# Mutating a nanobody against an ABM domain protein

The target was an ABM domain-containing protein from a Solirubrobacterales bacterium.

Target sequence: MAVGLRIKFEGGTQEQYDALHSHMGVDQNPPQGLIFHSAGPIEGGWGVIDFWQSREAFDRFVQSRLQPALQELGDRTMQTPPDVREFPVHNITKP

Starting nanobody: EVQLVESGGGLVQAGGSLRLSCVASGILLLFSEIAWYRQPPGNERDWVATIHWLSTDYADSVKGRFTVSRDNAKNTLYLQMNSLEPEDTATYYCWDETQKIWGQGTLVTVSS

Predicted structure:
Amino acid sequence: MAVGLRIKFEGGTQEQYDALHSHMGVDQNPPQGLIFHSAGPIEGGWGVIDFWQSREAFDRFVQSRLQPALQELGDRTMQTPPDVREFPVHNITKP
Amino acid sequence: EVQLVESGGGLVQAGGSLRLSCVASGILLLFSEIAWYRQPPGNERDWVATIHWLSTDYADSVKGRFTVSRDNAKNTLYLQMNSLEPEDTATYYCWDETQKIWGQGTLVTVSS
Repeated sequence: MAVGLRIKFEGGTQEQYDALHSHMGVDQNPPQGLIFHSAGPIEGGWGVIDFWQSREAFDRFVQSRLQPALQELGDRTMQTPPDVREFPVHNITKP
Repeated sequence: EVQLVESGGGLVQAGGSLRLSCVASGILLLFSEIAWYRQPPGNERDWVATIHWLSTDYADSVKGRFTVSRDNAKNTLYLQMNSLEPEDTATYYCWDETQKIWGQGTLVTVSS
């Protein structure tokens, strides 16, 4: 079942996000199961709103691509874990 | 539903080594504050080690002997225990600080 994820990196910055996103090559090699990825500044940090074909697809991406990138980048990326809030996707409308 | 399942406990001689596993389901360990606790026979549970994001922390009594680590591909937390002493005899538990969930524990017995 498709899921939406509301993700907040408290204290996260554009520079930290750009380093992480670029290192993983998401634009060139989108993760399997990703429907849509968006990111931008929010109050208190950096926000991500994602849609995935399943929670398991997101979890695989976190474990196989995100975690190694965080370890390789160290101080150059987000320094606190994200707050991740999941909701089931009832409907997606695309223009 | 969050579940934590410990394994790897057993009988080991003093000076020996043992690695405990804690397999998680329903959560991602990378995003969680997860700790090892231990309960010696007839005593309260004592904090052993914590892993949170990119940081680890240890109780003074185990520093240099125990190492906590995480295998994100298997969603599994490990506790590598070296230079074991009889005082390390306890039931070892995983604890998810955010969800307030315990595992069922795995018994470690260190003989002299």

The site combined a helical stretch from R55 to Q71, a loop from M78 to P82, and strand residues including V84 and E86. The starting nanobody met it with L28, L30 and F31 of CDR1, H52 and W53 of CDR2, and framework N72. Numbering runs sequentially along each chain, without an antibody scheme.

All structures and binding changes here came from a model's predictions for each mutant, not from measurement. Mutated positions always belong to the nanobody, and each mutant was compared with the parent sequence, the best design up to that point.

## 1. Positions 30 and 52

L to F at position 30 and H to Y at position 52 made the modelled interaction much stronger. L30 had touched only target Q67, whereas F30 also reached V62 and L70, plausibly covering more of the helix's hydrophobic face. Y52 lay against target P81, as histidine had. Nearby, the backbone of nanobody I27 gained a hydrogen bond to target R55. Both mutations entered the parent sequence.

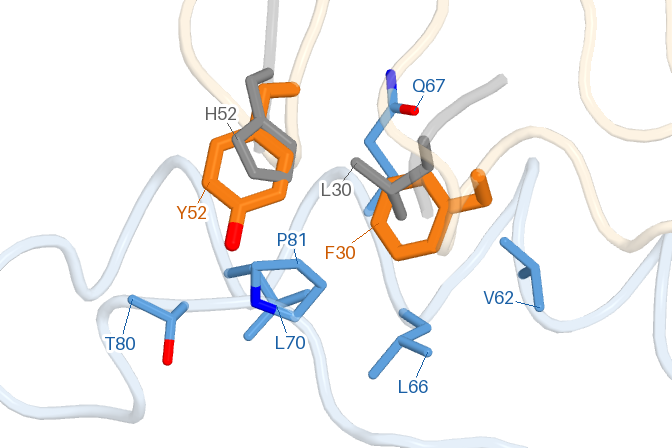
L to F at position 30 and H to Y at position 52 near target V62, Q67, L70 and P81, with old side chains gray, new ones orange and target residues blue. Throughout, dashed lines are the polar contacts of just the one model drawn; only those that persist from model to model count as bonds in the text.

## 2. Positions 30 and 31

With F to V at position 30 and F to Y at position 31, the modelled interaction became much weaker. No reliable binding arrangement emerged. Valine may have been too short to replace F30, and tyrosine brought a hydroxyl to where F31 had met hydrophobic target F58, V62, P82 and V84. Neither mutation was kept.

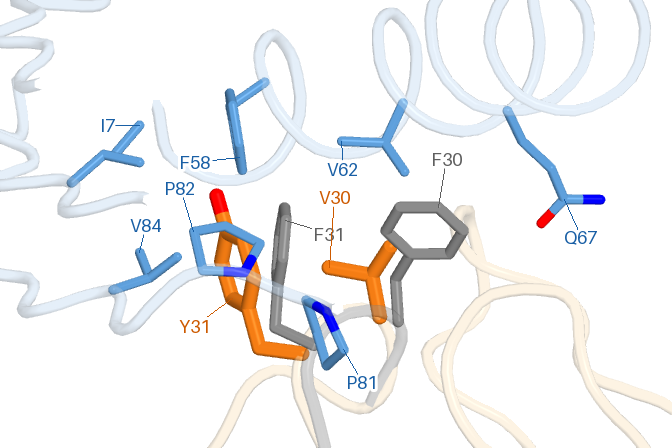
F to V at position 30 and F to Y at position 31, overlaid on the parent's pose near target F58, V62 and V84.

## 3. Positions 30 and 52

F to Y at position 30, paired with Y to N at position 52, sharply weakened the modelled interaction. The model could not place this mutant with confidence. An added hydroxyl near target V62 and L70, or the missing ring against target P81, could have been responsible. The parent sequence stood.

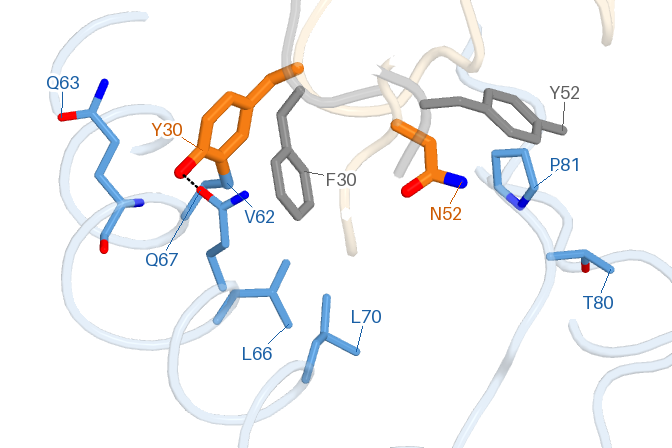
F to Y at position 30 and Y to N at position 52, with target V62, L70 and P81.

## 4. Positions 34 and 100

The modelled interaction grew stronger with I to L at position 34 and K to D at position 100. Neither position touched the target consistently, before or after, so contacts did not explain the gain. Both mutations were carried forward.

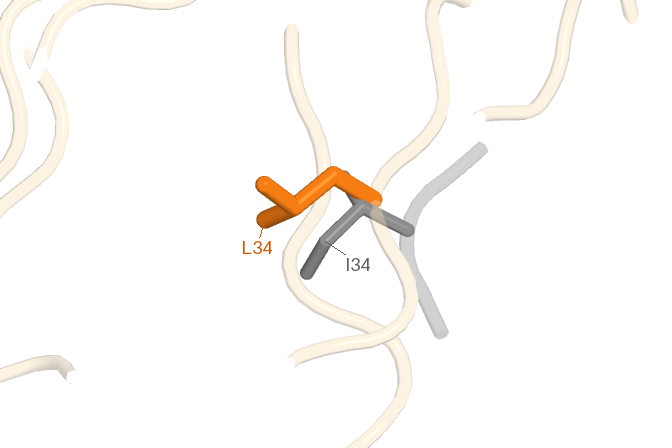
I to L at position 34, with no target residue close enough to draw.

## 5. Positions 27 and 52

I to Q at position 27 and Y to N at position 52 left the modelled interaction much weaker, and the pose uncertain. I27 had bonded to target R55 through its backbone, which glutamine could also supply. Suspicion therefore fell on N52, shared with mutant 3, though it was never tested alone. The mutant was dropped.

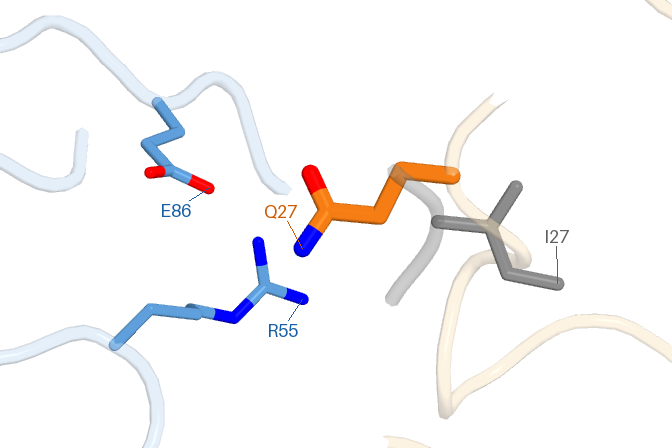
I to Q at position 27, beside target R55 and E86.

## 6. Positions 30 and 31

F to E at position 30 with F to I at position 31 gave a far weaker modelled interaction. No dependable complex was predicted. Both rings had covered largely hydrophobic target surface, including V62, where a charge and a smaller branched side chain were probably poor substitutes. Both phenylalanines stayed.

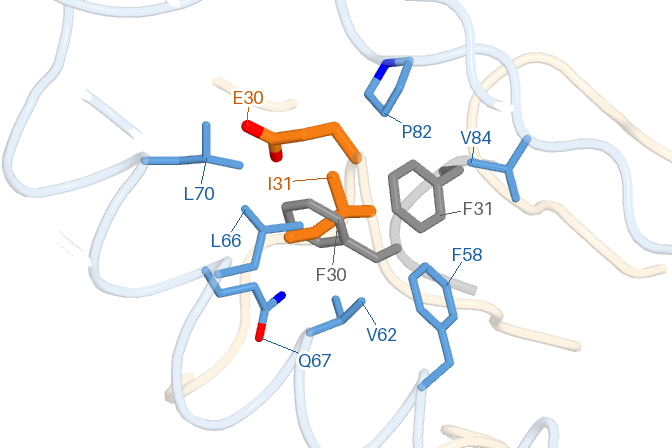
F to E at position 30 and F to I at position 31, near target F58, V62, L70 and V84.

## 7. Positions 28 and 98

After L to H at position 28 and T to D at position 98, the modelled interaction was about the same. Like leucine, H28 touched target R55 and F58. It lost target V84 but hydrogen-bonded to R55 and E86, perhaps an even exchange of hydrophobic for polar contact. Position 98 made no lasting contact either way. The parent sequence was retained.

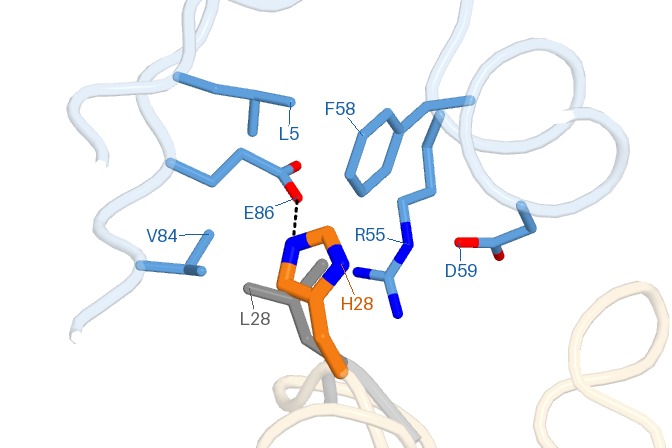
L to H at position 28, among target R55, F58, V84 and E86.

## 8. Positions 28 and 29

L to F at position 28 and L to V at position 29 strengthened the modelled interaction. F28 kept leucine's contacts with target R55, F58 and V84 and extended to E86, while nanobody F30 and F31 picked up target L66. L29 had only grazed target R55, and V29 made no regular contact, so the broad ring at 28 was the likelier contributor. This mutant became the parent sequence.

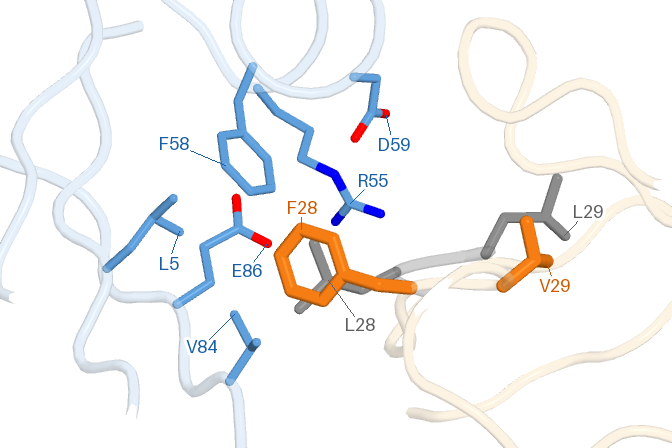
L to F at position 28 and L to V at position 29, near target R55, F58, V84 and E86.

## 9. Positions 30 and 54

F to N at position 30 and L to F at position 54 weakened the modelled interaction greatly. The model found no convincing pose. A small polar asparagine seemed ill suited to F30's place against target V62, L66 and L70, although a bulkier residue at 54 might also have crowded target L70 and Q71. Both mutations were discarded.

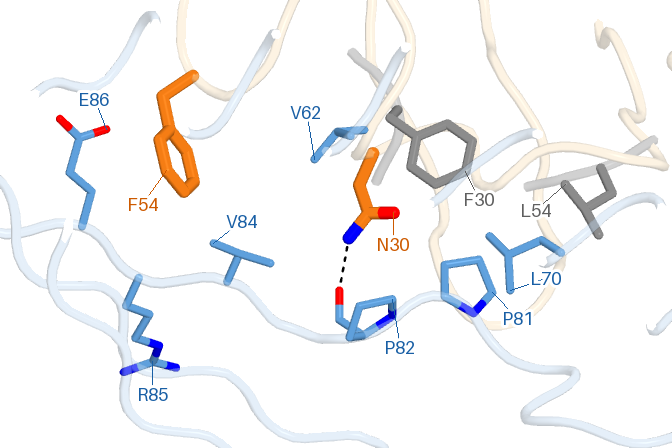
F to N at position 30 and L to F at position 54, with target V62, L70 and P81.

## 10. Positions 27 and 28

A much weaker modelled interaction followed I to L at position 27 and F to L at position 28. The backbone bond from position 27 to target R55 survived, and L28 still touched target R55, F58 and V84, losing only E86. Such modest contact changes did not account for so large a drop. The parent sequence remained.

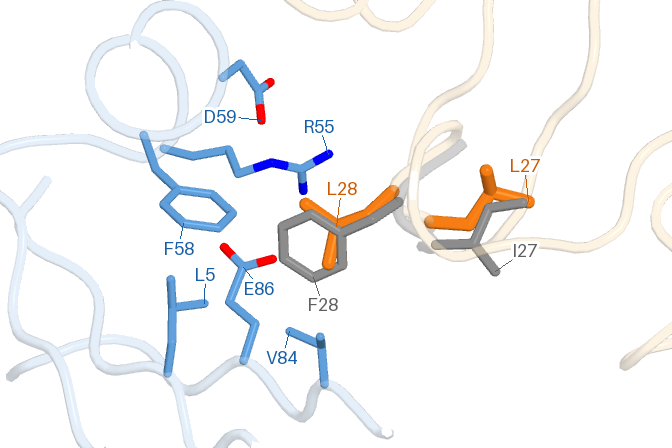
I to L at position 27 and F to L at position 28, beside target R55, F58, V84 and E86.

## 11. Positions 28 and 52

F to L at position 28, this time with Y to F at position 52, made the modelled interaction weaker. L28 missed target V84 and E86. F52 still met target P81, but neighboring nanobody W53 lost its contact with target Q79 and its hydrogen bond to the M78 backbone. Either mutation could have loosened the fit, and neither was adopted.

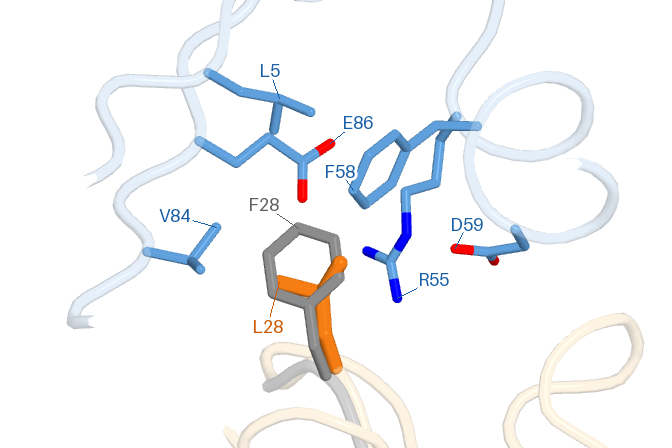
F to L at position 28, with target R55, F58, V84 and E86.

## 12. Positions 28 and 30

With F to G at position 28 and F to L at position 30, the modelled interaction weakened steeply. Glycine, lacking a side chain, held none of F28's contacts, and L30 reached only target V62. Nanobody I27 also lost its bond to target R55, suggesting that the rings had helped seat the whole loop. The mutant was set aside.

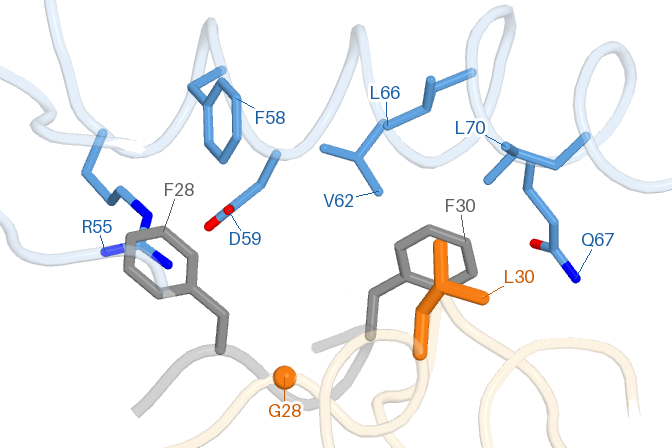
F to G at position 28 and F to L at position 30, near target R55, F58, V62 and L70.

## 13. Positions 28 and 31

F to H at position 28 and F to Y at position 31 produced a much weaker modelled interaction. H28 touched and hydrogen-bonded to target R55 alone, while Y31 kept target P82 and V84 but lost F58 and L66. Since histidine had been tolerated in place of leucine in mutant 7, the hydroxyl at 31 probably added to the cost. The parent sequence was unchanged.

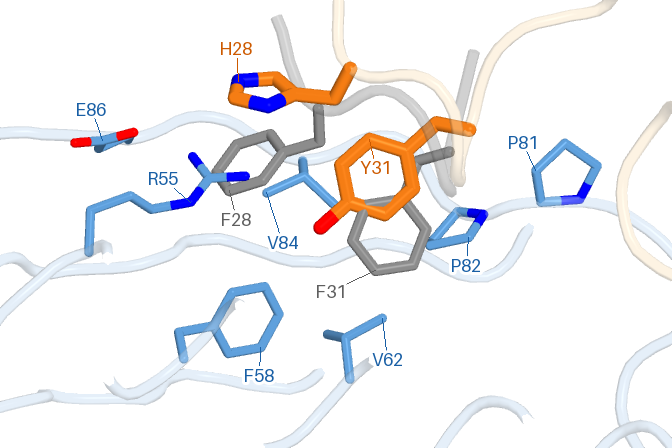
F to H at position 28 and F to Y at position 31, with target R55, F58, P82 and V84.

## 14. Positions 28 and 52

The modelled interaction was far weaker with F to L at position 28 and Y to H at position 52. L28 lost target E86, and although H52 still touched target P81, nanobody W53 again lost target Q79 and M78. This mutant differed from mutant 11 only at position 52 and fell further, suggesting that proline was better matched by a larger, less polar ring. It was not kept.

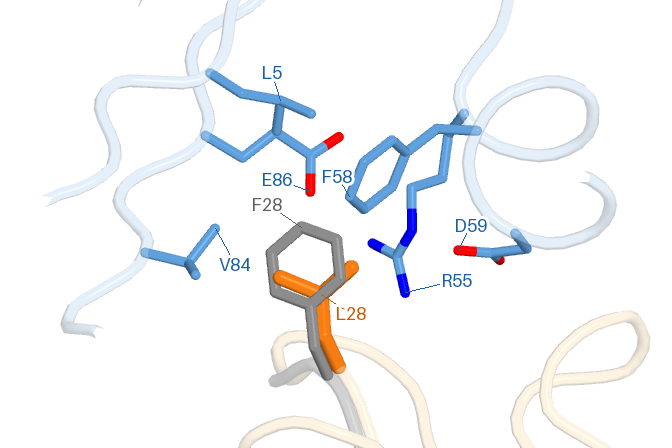
F to L at position 28, near target R55, F58, V84 and E86.

## 15. Positions 28 and 53

F to I at position 28 and W to F at position 53 left the modelled interaction essentially unchanged. I28 touched only target R55 and F58. F53 retained tryptophan's contacts with target L70 and Q79 through P82, but could not hydrogen-bond to the M78 backbone. That bond thus appeared dispensable, though the contacts did not explain why isoleucine was tolerated where leucine mutants had suffered. The parent sequence stayed.

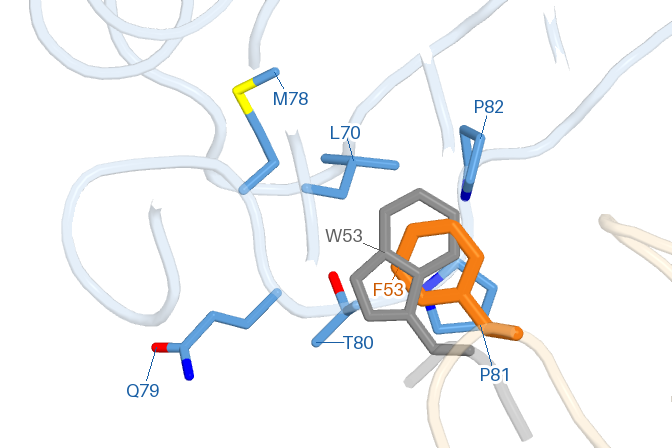
W to F at position 53, beside target L70 and the loop from M78 to P82.

## 16. Positions 30 and 34

F to L at position 30 and L to I at position 34 weakened the modelled interaction. L30 held target V62 and Q67 but fell short of L66 and L70, consistent with a need for the ring's reach. Position 34 remained off the interface, though an indirect effect was possible. Neither reversion was retained.

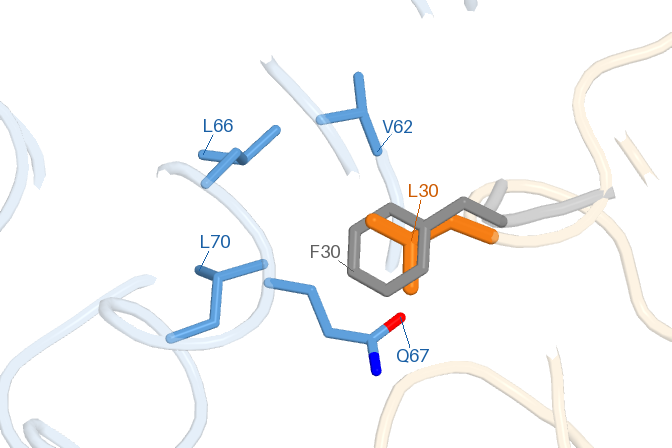
F to L at position 30, facing target V62, L66, Q67 and L70.

## 17. Positions 53 and 54

W to L at position 53 with L to V at position 54 made the modelled interaction much weaker. V54 preserved the contacts with target L70 and Q71, whereas L53 touched only target T80 and P81, losing L70, M78, Q79 and P82. Alongside mutant 15, this pointed to the value of a flat aromatic ring at 53. The mutant was dropped.

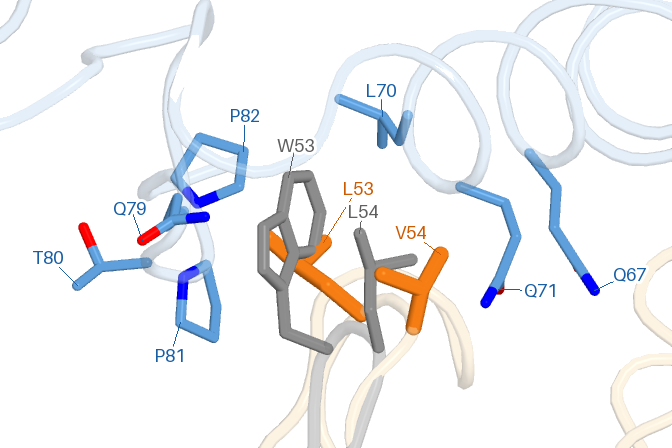
W to L at position 53 and L to V at position 54, near target L70, Q71, T80 and P81.

## 18. Positions 99 and 100

Q to N at position 99 and D to K at position 100 made no appreciable difference to the modelled interaction. Neither CDR3 position engaged the target steadily in either form. That lysine could return hinted that L34 had mattered more in mutant 4. The parent sequence was kept.

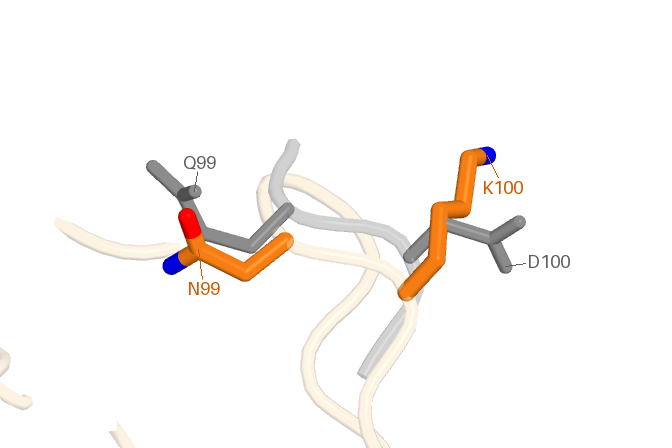
Q to N at position 99 and D to K at position 100, with no target residue near enough to draw.

## The final design

Mutant 8 was the best overall, carrying F28, V29, F30, L34, Y52 and D100. Its interface was predicted with confidence, and its modelled interaction was much stronger than the starting nanobody's.

Final sequence: EVQLVESGGGLVQAGGSLRLSCVASGIFVFFSELAWYRQPPGNERDWVATIYWLSTDYADSVKGRFTVSRDNAKNTLYLQMNSLEPEDTATYYCWDETQDIWGQGTLVTVSS

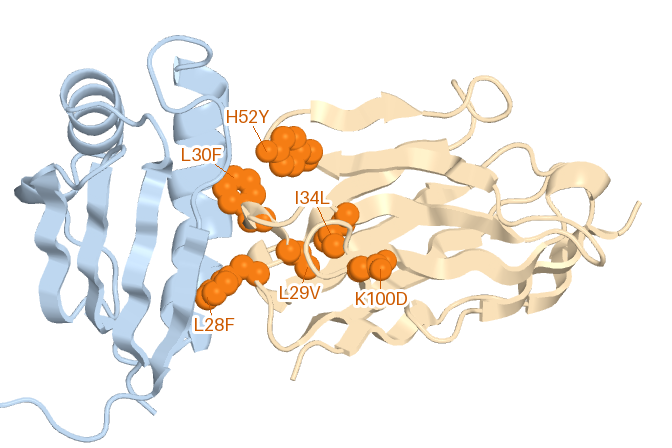
The final complex, with the target pale blue, the nanobody pale orange and side chains that differ from the start as orange spheres.

## What this target wants

The predictions favored aromatic rings spread over a largely hydrophobic site, though paired mutations make each position's role an inference. In CDR1, they favored F30 against target V62, L66, Q67 and L70, and F31 against target F58, L66, P82 and V84. Phenylalanine also suited position 28, beside target R55, F58, V84 and E86, with isoleucine tolerated in one pairing.

In CDR2, they favored tyrosine at 52 against target P81, and tryptophan or phenylalanine at 53 along the target loop. Nanobody L54, the I27 backbone and framework N72 and A73 supplied supporting contacts with the helices. L34 was worth keeping despite making no contact, while the tested CDR3 positions seemed permissive.

The predictions argued against smaller or more polar residues at 30 and 31, even tyrosine, and against glycine or leucine at 28, asparagine or histidine at 52, and losing the ring at 53.